Engineer: The target is the ribosomal silencing factor RsfS: MHRLVMTSLDDDQAVEAVSIPLAGKSSIADYMVIASGRSTRQVASMATKLAEKIKAECGCIVRIEGLPAADWVLLDAGDIIIHLFRPEVRSFYNLERMWQFGEAPAASAATPQA

The starting binder is a nanobody, numbered sequentially along its chain: QVQLVESGGGLVQAGGSLRLSCAASGSINSKHALGWYRQAPGKQRELVAAIDGDGKTYYADSVKGRFTISRDNAKNTVYLQMNSLKPGDTAVYYCNLKDLSSVRPPEYWGQGTQVTVSS

This is the structural model for those sequences.
């Protein structure tokens, strides 16, 4: 699944696709993938194509949130969580700072996870 | 659950100013990103402005230089100062909170407040 995700994003010309292993950081998934599209249309297209490929090749149902606005789209593929952004929105949220470089957020004790 | 309540909407003439407020029912902390979306009739909801726990801001191109987002964590409130308003800013404005401490961030919305800009 992980290779399928990265290949699909590359095929759709995603900008700066990164993969963050979640071992030791969260038990919710194995990987967090973050990538950008140059427009809301590209973000939405990448999300739809990726969900279809995962279903076709892995038999996995992908839950999608953030459509149709597509400033930030979340795909929950179970073992992989994919975040697709417009570039300036990605820079603002900066999930990489939180998840790639570090420490699980201490504030998770204040708000229960879903 | 976090509840968000917007206020400050109304009717204003083009070129005028308006300040929106959004009060949160719980404590706002450094892992919360707050923002304003808007939805004009017949259009999709769009992100207008956002502010994170460090005070970093985002603005849509259509509002840069005219709108300013700020937050007051002691009052659990986020603000949108809207200057030089145009008829194209007419929309329902929604407050939004995302809890970025999760791999799958929970998201909360207000009920919306109407802003109408007349020419």
């Amino acid at each position: 699944m992980h290779r399928l995700v990265m290949t699909s994003l590359d095929d759709d010309q995603a900008v700066e696709a990164v993969s963050i292993p979640l071992a030791g950081k969260s038990s919710i998934a194995d990987y967090m993938v973050i990538a950008s599209g140059r427009s809301t249309r590209q973000v939405a297209s990448m999300a739809t194509k990726l969900a279809e490929k995962i279903k076709a090749e892995c038999g996995c149902i992908v839950r999608i949130e953030g459509l149709p606005a597509a400033d930030w789209v979340l795909l929950d593929a179970g073992d992989i969580i994919i975040h697709l952004f417009r570039p300036e929105v990605r820079s603002f949220y900066n999930l990489e700072r939180m998840w790639q470089f570090g420490e699980a957020p201490a504030a998770s004790a204040a708000t229960p996870q879903a | 659950q976090v509840q968000l309540v917007e206020s400050g909407g109304g009717l204003v003439q083009a070129g005028g100013s308006l300040r929106l407020s959004c009060a949160a029912s719980g404590s706002i902390n450094s892992k919360h990103a707050l923002g304003w979306y808007r939805q004009a009739p017949g259009k999709q909801r769009e992100l207008v402005a956002a502010i994170d726990g460090d005070g970093k801001t985002y603005y849509a191109d259509s509002v840069k230089g005219r709108f300013t987002i700020s937050r007051d964590n002691a009052k659990n409130t986020v603000y949108l100062q809207m200057n030089s308003l145009k008829p194209g800013d007419t929309a329902v404005y929604y407050c939004n909170l995302k809890d970025l401490s999760s791999v799958r961030p929970p998201e909360y919305w207000g009920q919306g407040t109407q802003v109408t800009v007349s020419s």

Analyst: All the structures and binding effects here are computed, not measured.

Engineer: Is binding gained or reduced with N29L, L100W, S101D and P105E in the binder?

Analyst: Greatly reduced, by prediction. Binder L100 originally rests against target W72 and Y93, and binder P105 against W72, but the mutant has no reliable placement. Added bulk or charge may suit that aromatic patch poorly, though no single change can be blamed.

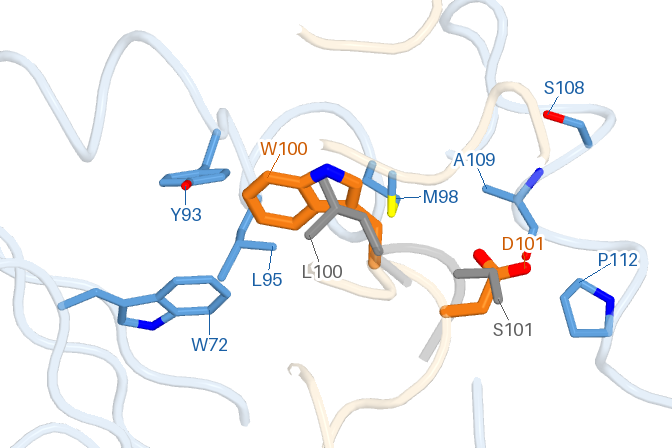
L100W and S101D near target W72, Y93, L95 and M98, with old side chains gray, new ones orange and target residues blue. The close-ups each come from a single predicted structure, whose polar contacts are dashed; the text follows the consensus of the predictions, so the two can differ.

Engineer: Can I order P105L with E107Q without worrying about losing binding?

Analyst: Yes, predicted binding holds about steady. Leucine keeps proline's contact with target W72 and adds L74 and H83, while the glutamine grazes target E65. Other contacts come and go, with binder L100 leaving target W72, so the effects may cancel. The starting design stays.

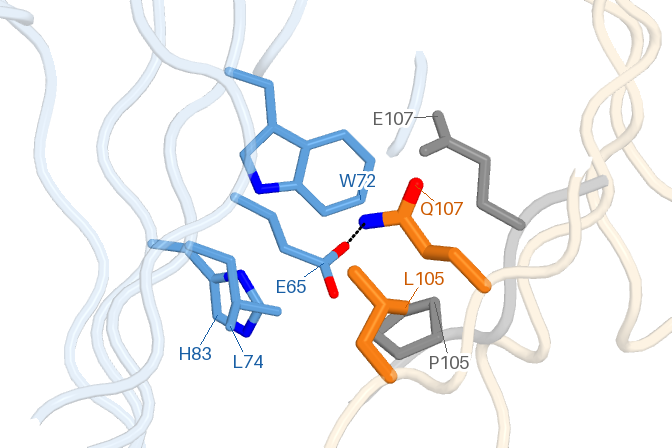
P105L and E107Q with target E65, W72, L74 and H83.

Engineer: I only have budget for mutants that improve binding. Does I28L with R104M, P105L and E107Q qualify?

Analyst: It qualifies; predicted binding goes up, making this the best design so far. Binder R104 forms salt bridges with target E65 and D76 but sits near the positive R63. Methionine instead lies against target I28, D76 and I81, a partly hydrophobic patch that may prefer an uncharged chain. Binder L105 meets target W72, H83 and L95, and the glutamine also reaches W72. Binder L28 has no stable contact. R104M is a plausible contributor, but is not isolated.

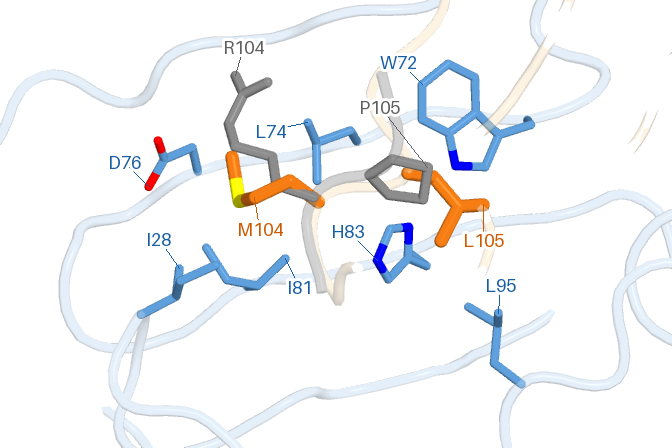
R104M and P105L with target I28, W72, D76, I81, H83 and L95.

Engineer: With those four carried forward, does a mutant adding Y58L, L100W, S102T and Q107R still hold onto the target as well?

Analyst: No, it is predicted to hold far less well, and finds no dependable position. The changes disturb three contact sites at once: binder Y58 on target E88, V89 and F92, binder L100 on target Y93 and M98, and binder Q107 on target W72. Their effects cannot be separated.

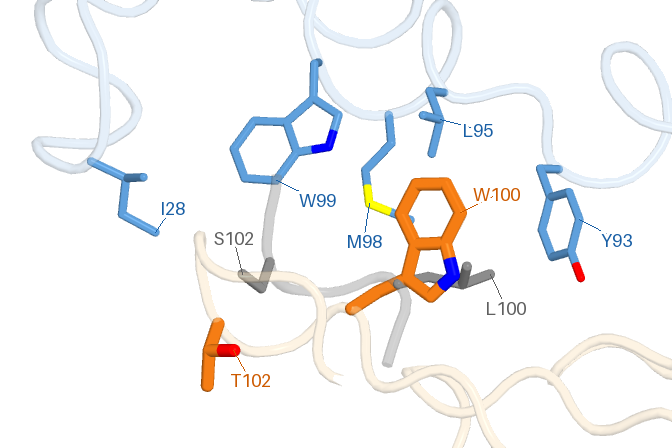
L100W and S102T overlaid on the earlier pose, near target I28, Y93, M98 and W99.

Engineer: Is Y58P alone expected to keep, gain or lose binding?

Analyst: It is expected to lose a great deal. The tyrosine in CDR2 covers target E88, V89 and F92, whereas proline yields no convincing complex. Proline lacks a backbone hydrogen-bond donor and restricts the chain, so it may distort this stretch.

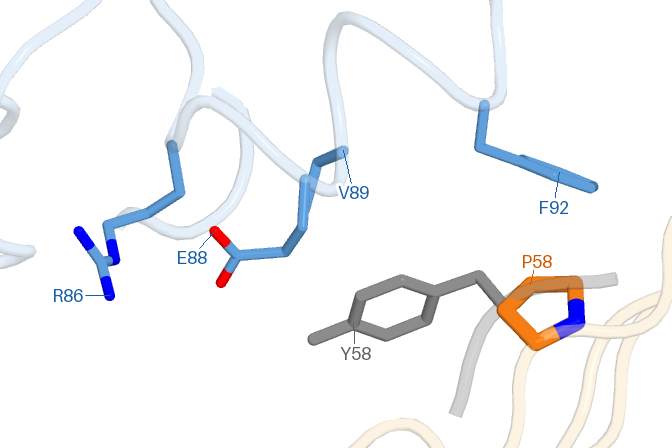
Y58P with target R86, E88, V89 and F92.

Engineer: Is binding gained or reduced with Y58H?

Analyst: Reduced, in the prediction. Histidine touches the same three target residues, but its more polar ring may suit V89 and F92 less well. Binder A33 also loses target F92, and binder L100 loses target M98.

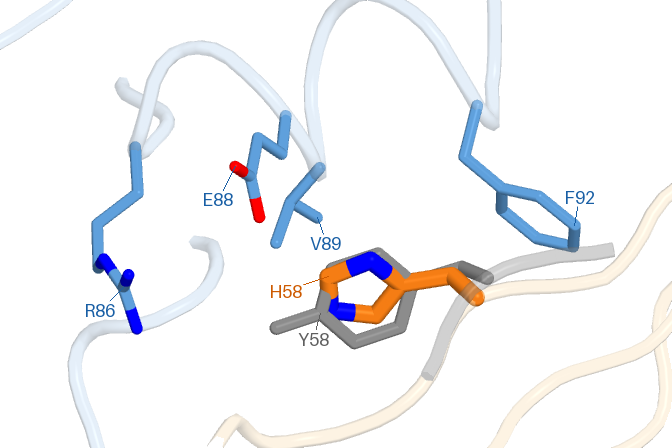
Y58H with target R86, E88, V89 and F92.

Engineer: Can I order D52L, K56N, M104L and Q107E together without risking binding?

Analyst: No, predicted binding drops sharply. Binder K56 hydrogen-bonds to the backbone of target S91 and F92, while the shorter asparagine only brushes F92. The new glutamate gives up target W72 and lies near the likewise negative E65. Both changes look costly, whereas the two leucines retain their positions' contacts, but none is tested alone.

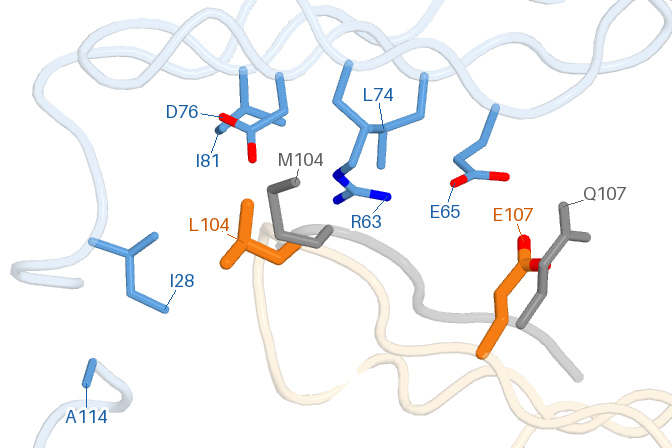
M104L and Q107E with target I28, R63, E65, D76 and I81.

Engineer: Does L105F earn a place in my budget?

Analyst: It doesn't; computed binding goes down. Phenylalanine keeps target W72, H83 and L95 and even adds Y93, so the contacts don't explain the loss. Perhaps the rigid ring fits less comfortably than leucine.

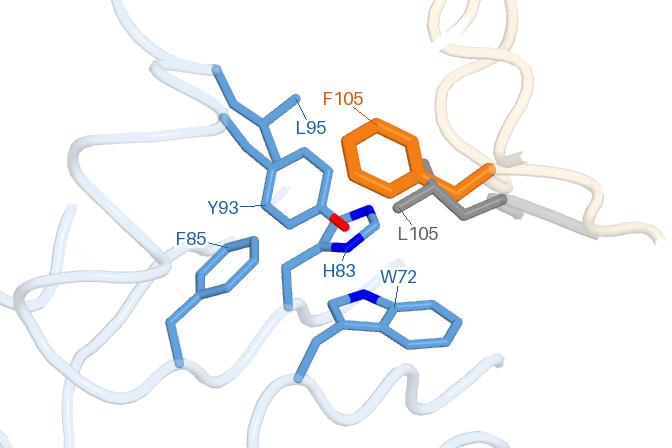
L105F with target W72, H83, F85, Y93 and L95.

Engineer: Does the mutant with D54S, Y58R, S101G and M104G hold on as well as the best design so far?

Analyst: No, its predicted hold is far weaker, with no trustworthy placement. M104G removes the side chain lying against target I28, D76 and I81, and arginine brings charge to the site facing target V89 and F92. Two glycines might also loosen CDR3. Any of these could contribute.

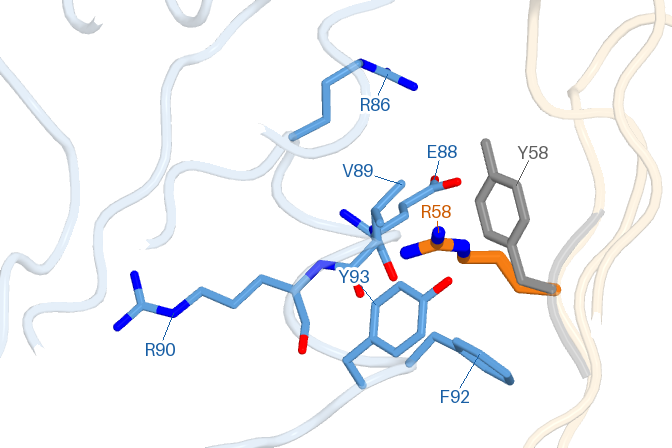
Y58R overlaid on the earlier pose, near target R86, E88, V89, R90 and F92.

Engineer: Should I expect I51L to keep, gain or lose binding?

Analyst: It is predicted to keep it. Both side chains merely skim target F92, so reshaping this one probably matters little. The change is not carried forward.

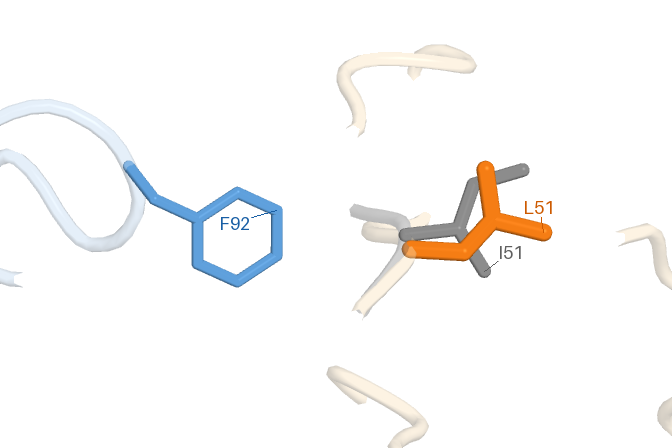
I51L with target F92.

Engineer: Is binding gained or reduced with Y58V?

Analyst: Gained, by prediction, and this becomes the best design so far. Valine keeps target E88 and F92 while letting go of V89, and binder D61 no longer sits close to the like-charged target E88. A compact hydrophobic side chain may preserve the useful packing while allowing that repulsion to ease.

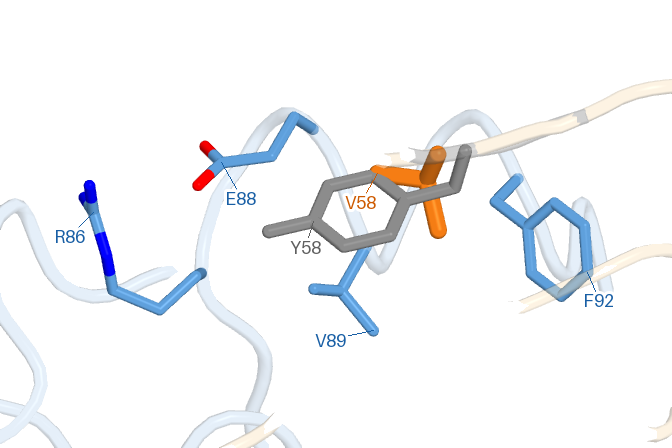
Y58V with target R86, E88, V89 and F92.

Engineer: Keeping that valine, can I order A33T with S101H without losing binding?

Analyst: No, binding is expected to drop. Threonine adds target Y93 to alanine's contact with F92, and histidine, like serine, scarcely reaches target W99. These contacts offer no clear reason for the decline.

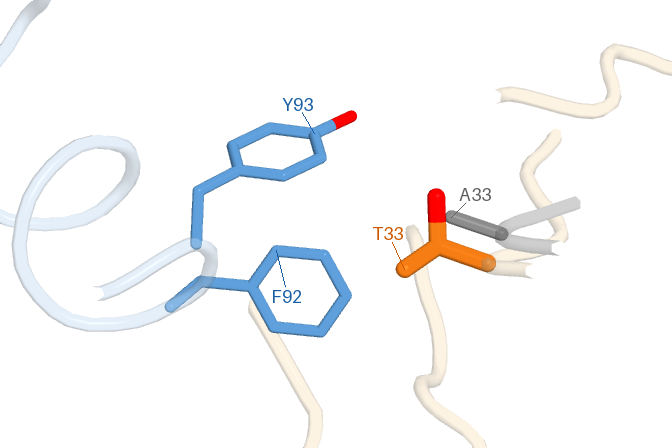
A33T with target F92 and Y93.

Engineer: Does H32N qualify as an improvement worth paying for?

Analyst: It doesn't; predicted binding is essentially flat. Neither residue at this CDR1 position makes a lasting target contact, and the best design so far stands.

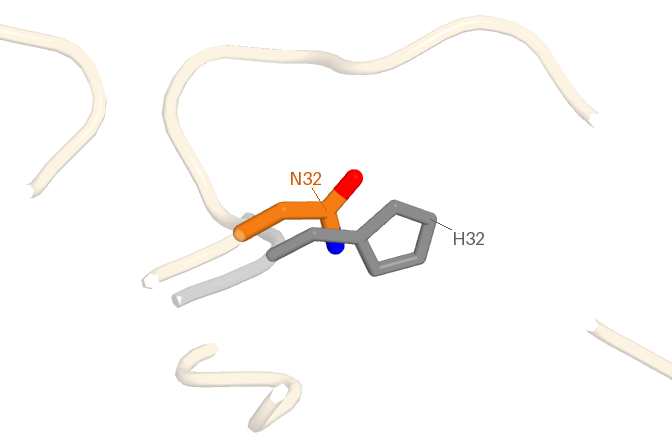
H32N, with no target residue close enough to draw.

Engineer: Does a mutant pairing V58L with L105V hold on as well as before?

Analyst: No, it is predicted to hold less well. Binder L58 adds target V89, but the shorter V105 keeps only target W72, giving up H83 and L95. Binder Q107 also leaves target W72, and binder Y37 leaves target A69. The reduced reach at 105 is a plausible cause, though the pair cannot be separated.

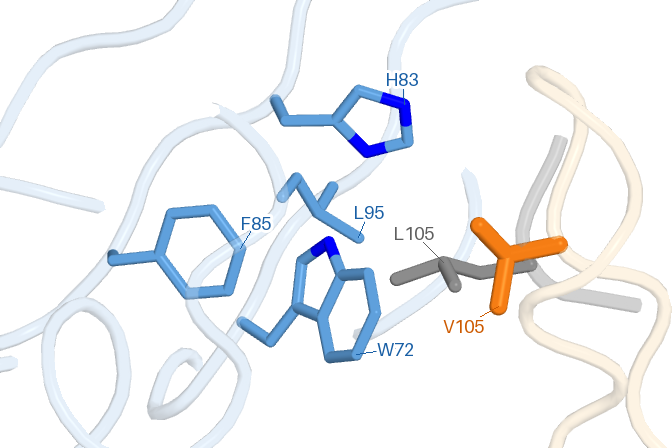
L105V with target W72, H83, F85 and L95.

Engineer: Is S30G with H32N expected to keep, gain or lose binding?

Analyst: It is expected to gain, so both are carried forward. Neither position steadily touches the target before or after, leaving the gain unexplained by contacts. Since H32N alone is about neutral, glycine seems to matter, by itself or with asparagine, perhaps by letting CDR1 adopt a different shape.

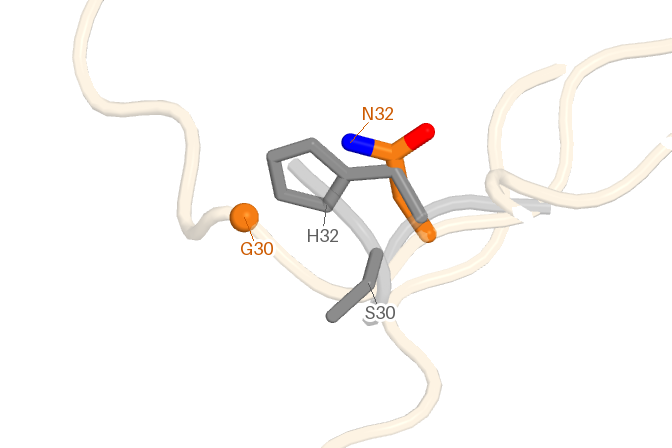
S30G and H32N, with the old binder overlaid on the new pose and no target residue close enough to draw.

Engineer: Is binding gained or reduced with K56L and K98M?

Analyst: Greatly reduced, by prediction, with no credible complex. Leucine cannot make the hydrogen bond from binder K56 to the backbone of target F92. Binder K98 lies against target W72 and Y93, whose rings may favor its positive charge. Either loss could matter.

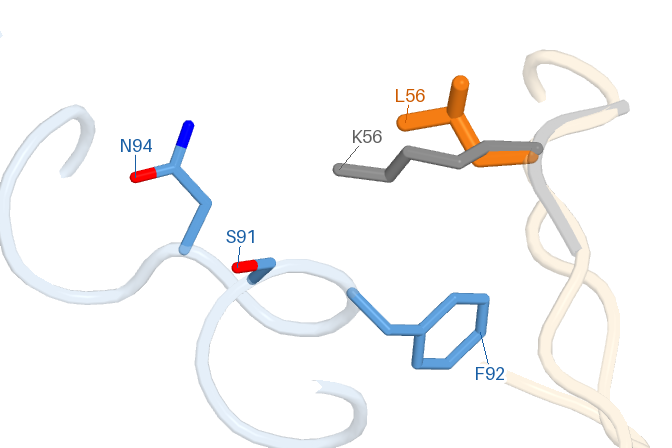
K56L overlaid on the earlier pose, near target S91, F92 and N94.

Engineer: Can I order D52F, T57I, L100I and S101W without worrying about binding?

Analyst: No, predicted binding falls steeply, and the placement is uncertain. Binder D52 and L100 normally rest on target F92 and Y93 respectively, while binder T57 and S101 only graze target F92 and W99. Two large new rings may crowd the interface, but neither is tested alone.

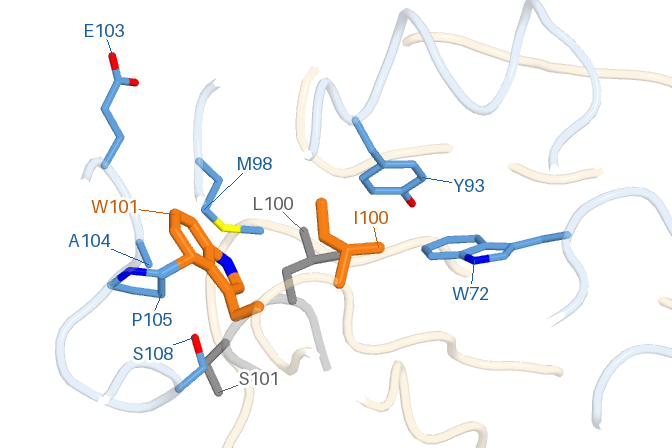
L100I and S101W near target W72, Y93 and M98.

Engineer: Which design is best overall?

Analyst: The one carrying I28L, S30G, H32N, Y58V, R104M, P105L and E107Q. It has a confidently modelled interface and is predicted to bind far better than the start: QVQLVESGGGLVQAGGSLRLSCAASGSLNGKNALGWYRQAPGKQRELVAAIDGDGKTVYADSVKGRFTISRDNAKNTVYLQMNSLKPGDTAVYYCNLKDLSSVMLPQYWGQGTQVTVSS

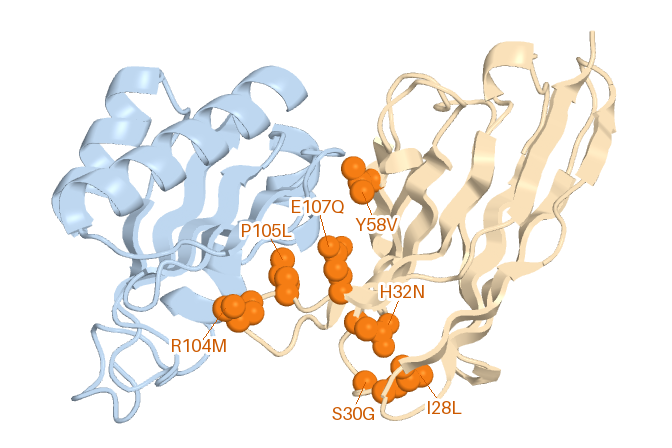
The final complex, with the target pale blue, the binder pale orange and the changed side chains as orange spheres.

Engineer: What does this target want from a binder?

Analyst: The predictions favor well-fitted packing around target W72, F92 and Y93. Binder A33, A50, D52, K56 and V58 surround target F92, with lysine supplying a hydrogen bond and compact valine faring best at 58. Binder K98 and L105 span target W72 and Y93, supported by binder L100 and a neutral Q107. Leucine seems the best size at 105, and methionine at 104 covers target I28 and I81. Binder Y37 hydrogen-bonds to target D71, and binder V103 sits against target L22, I28, M32 and W99, though neither is varied.

The predictions disfavor proline or histidine at binder position 58 and phenylalanine at 105. Less certainly, because the changes come in groups, they also argue against replacing K56 or K98, putting tryptophan at 100 or 101, shrinking 104 or 105, and placing a charge at 107.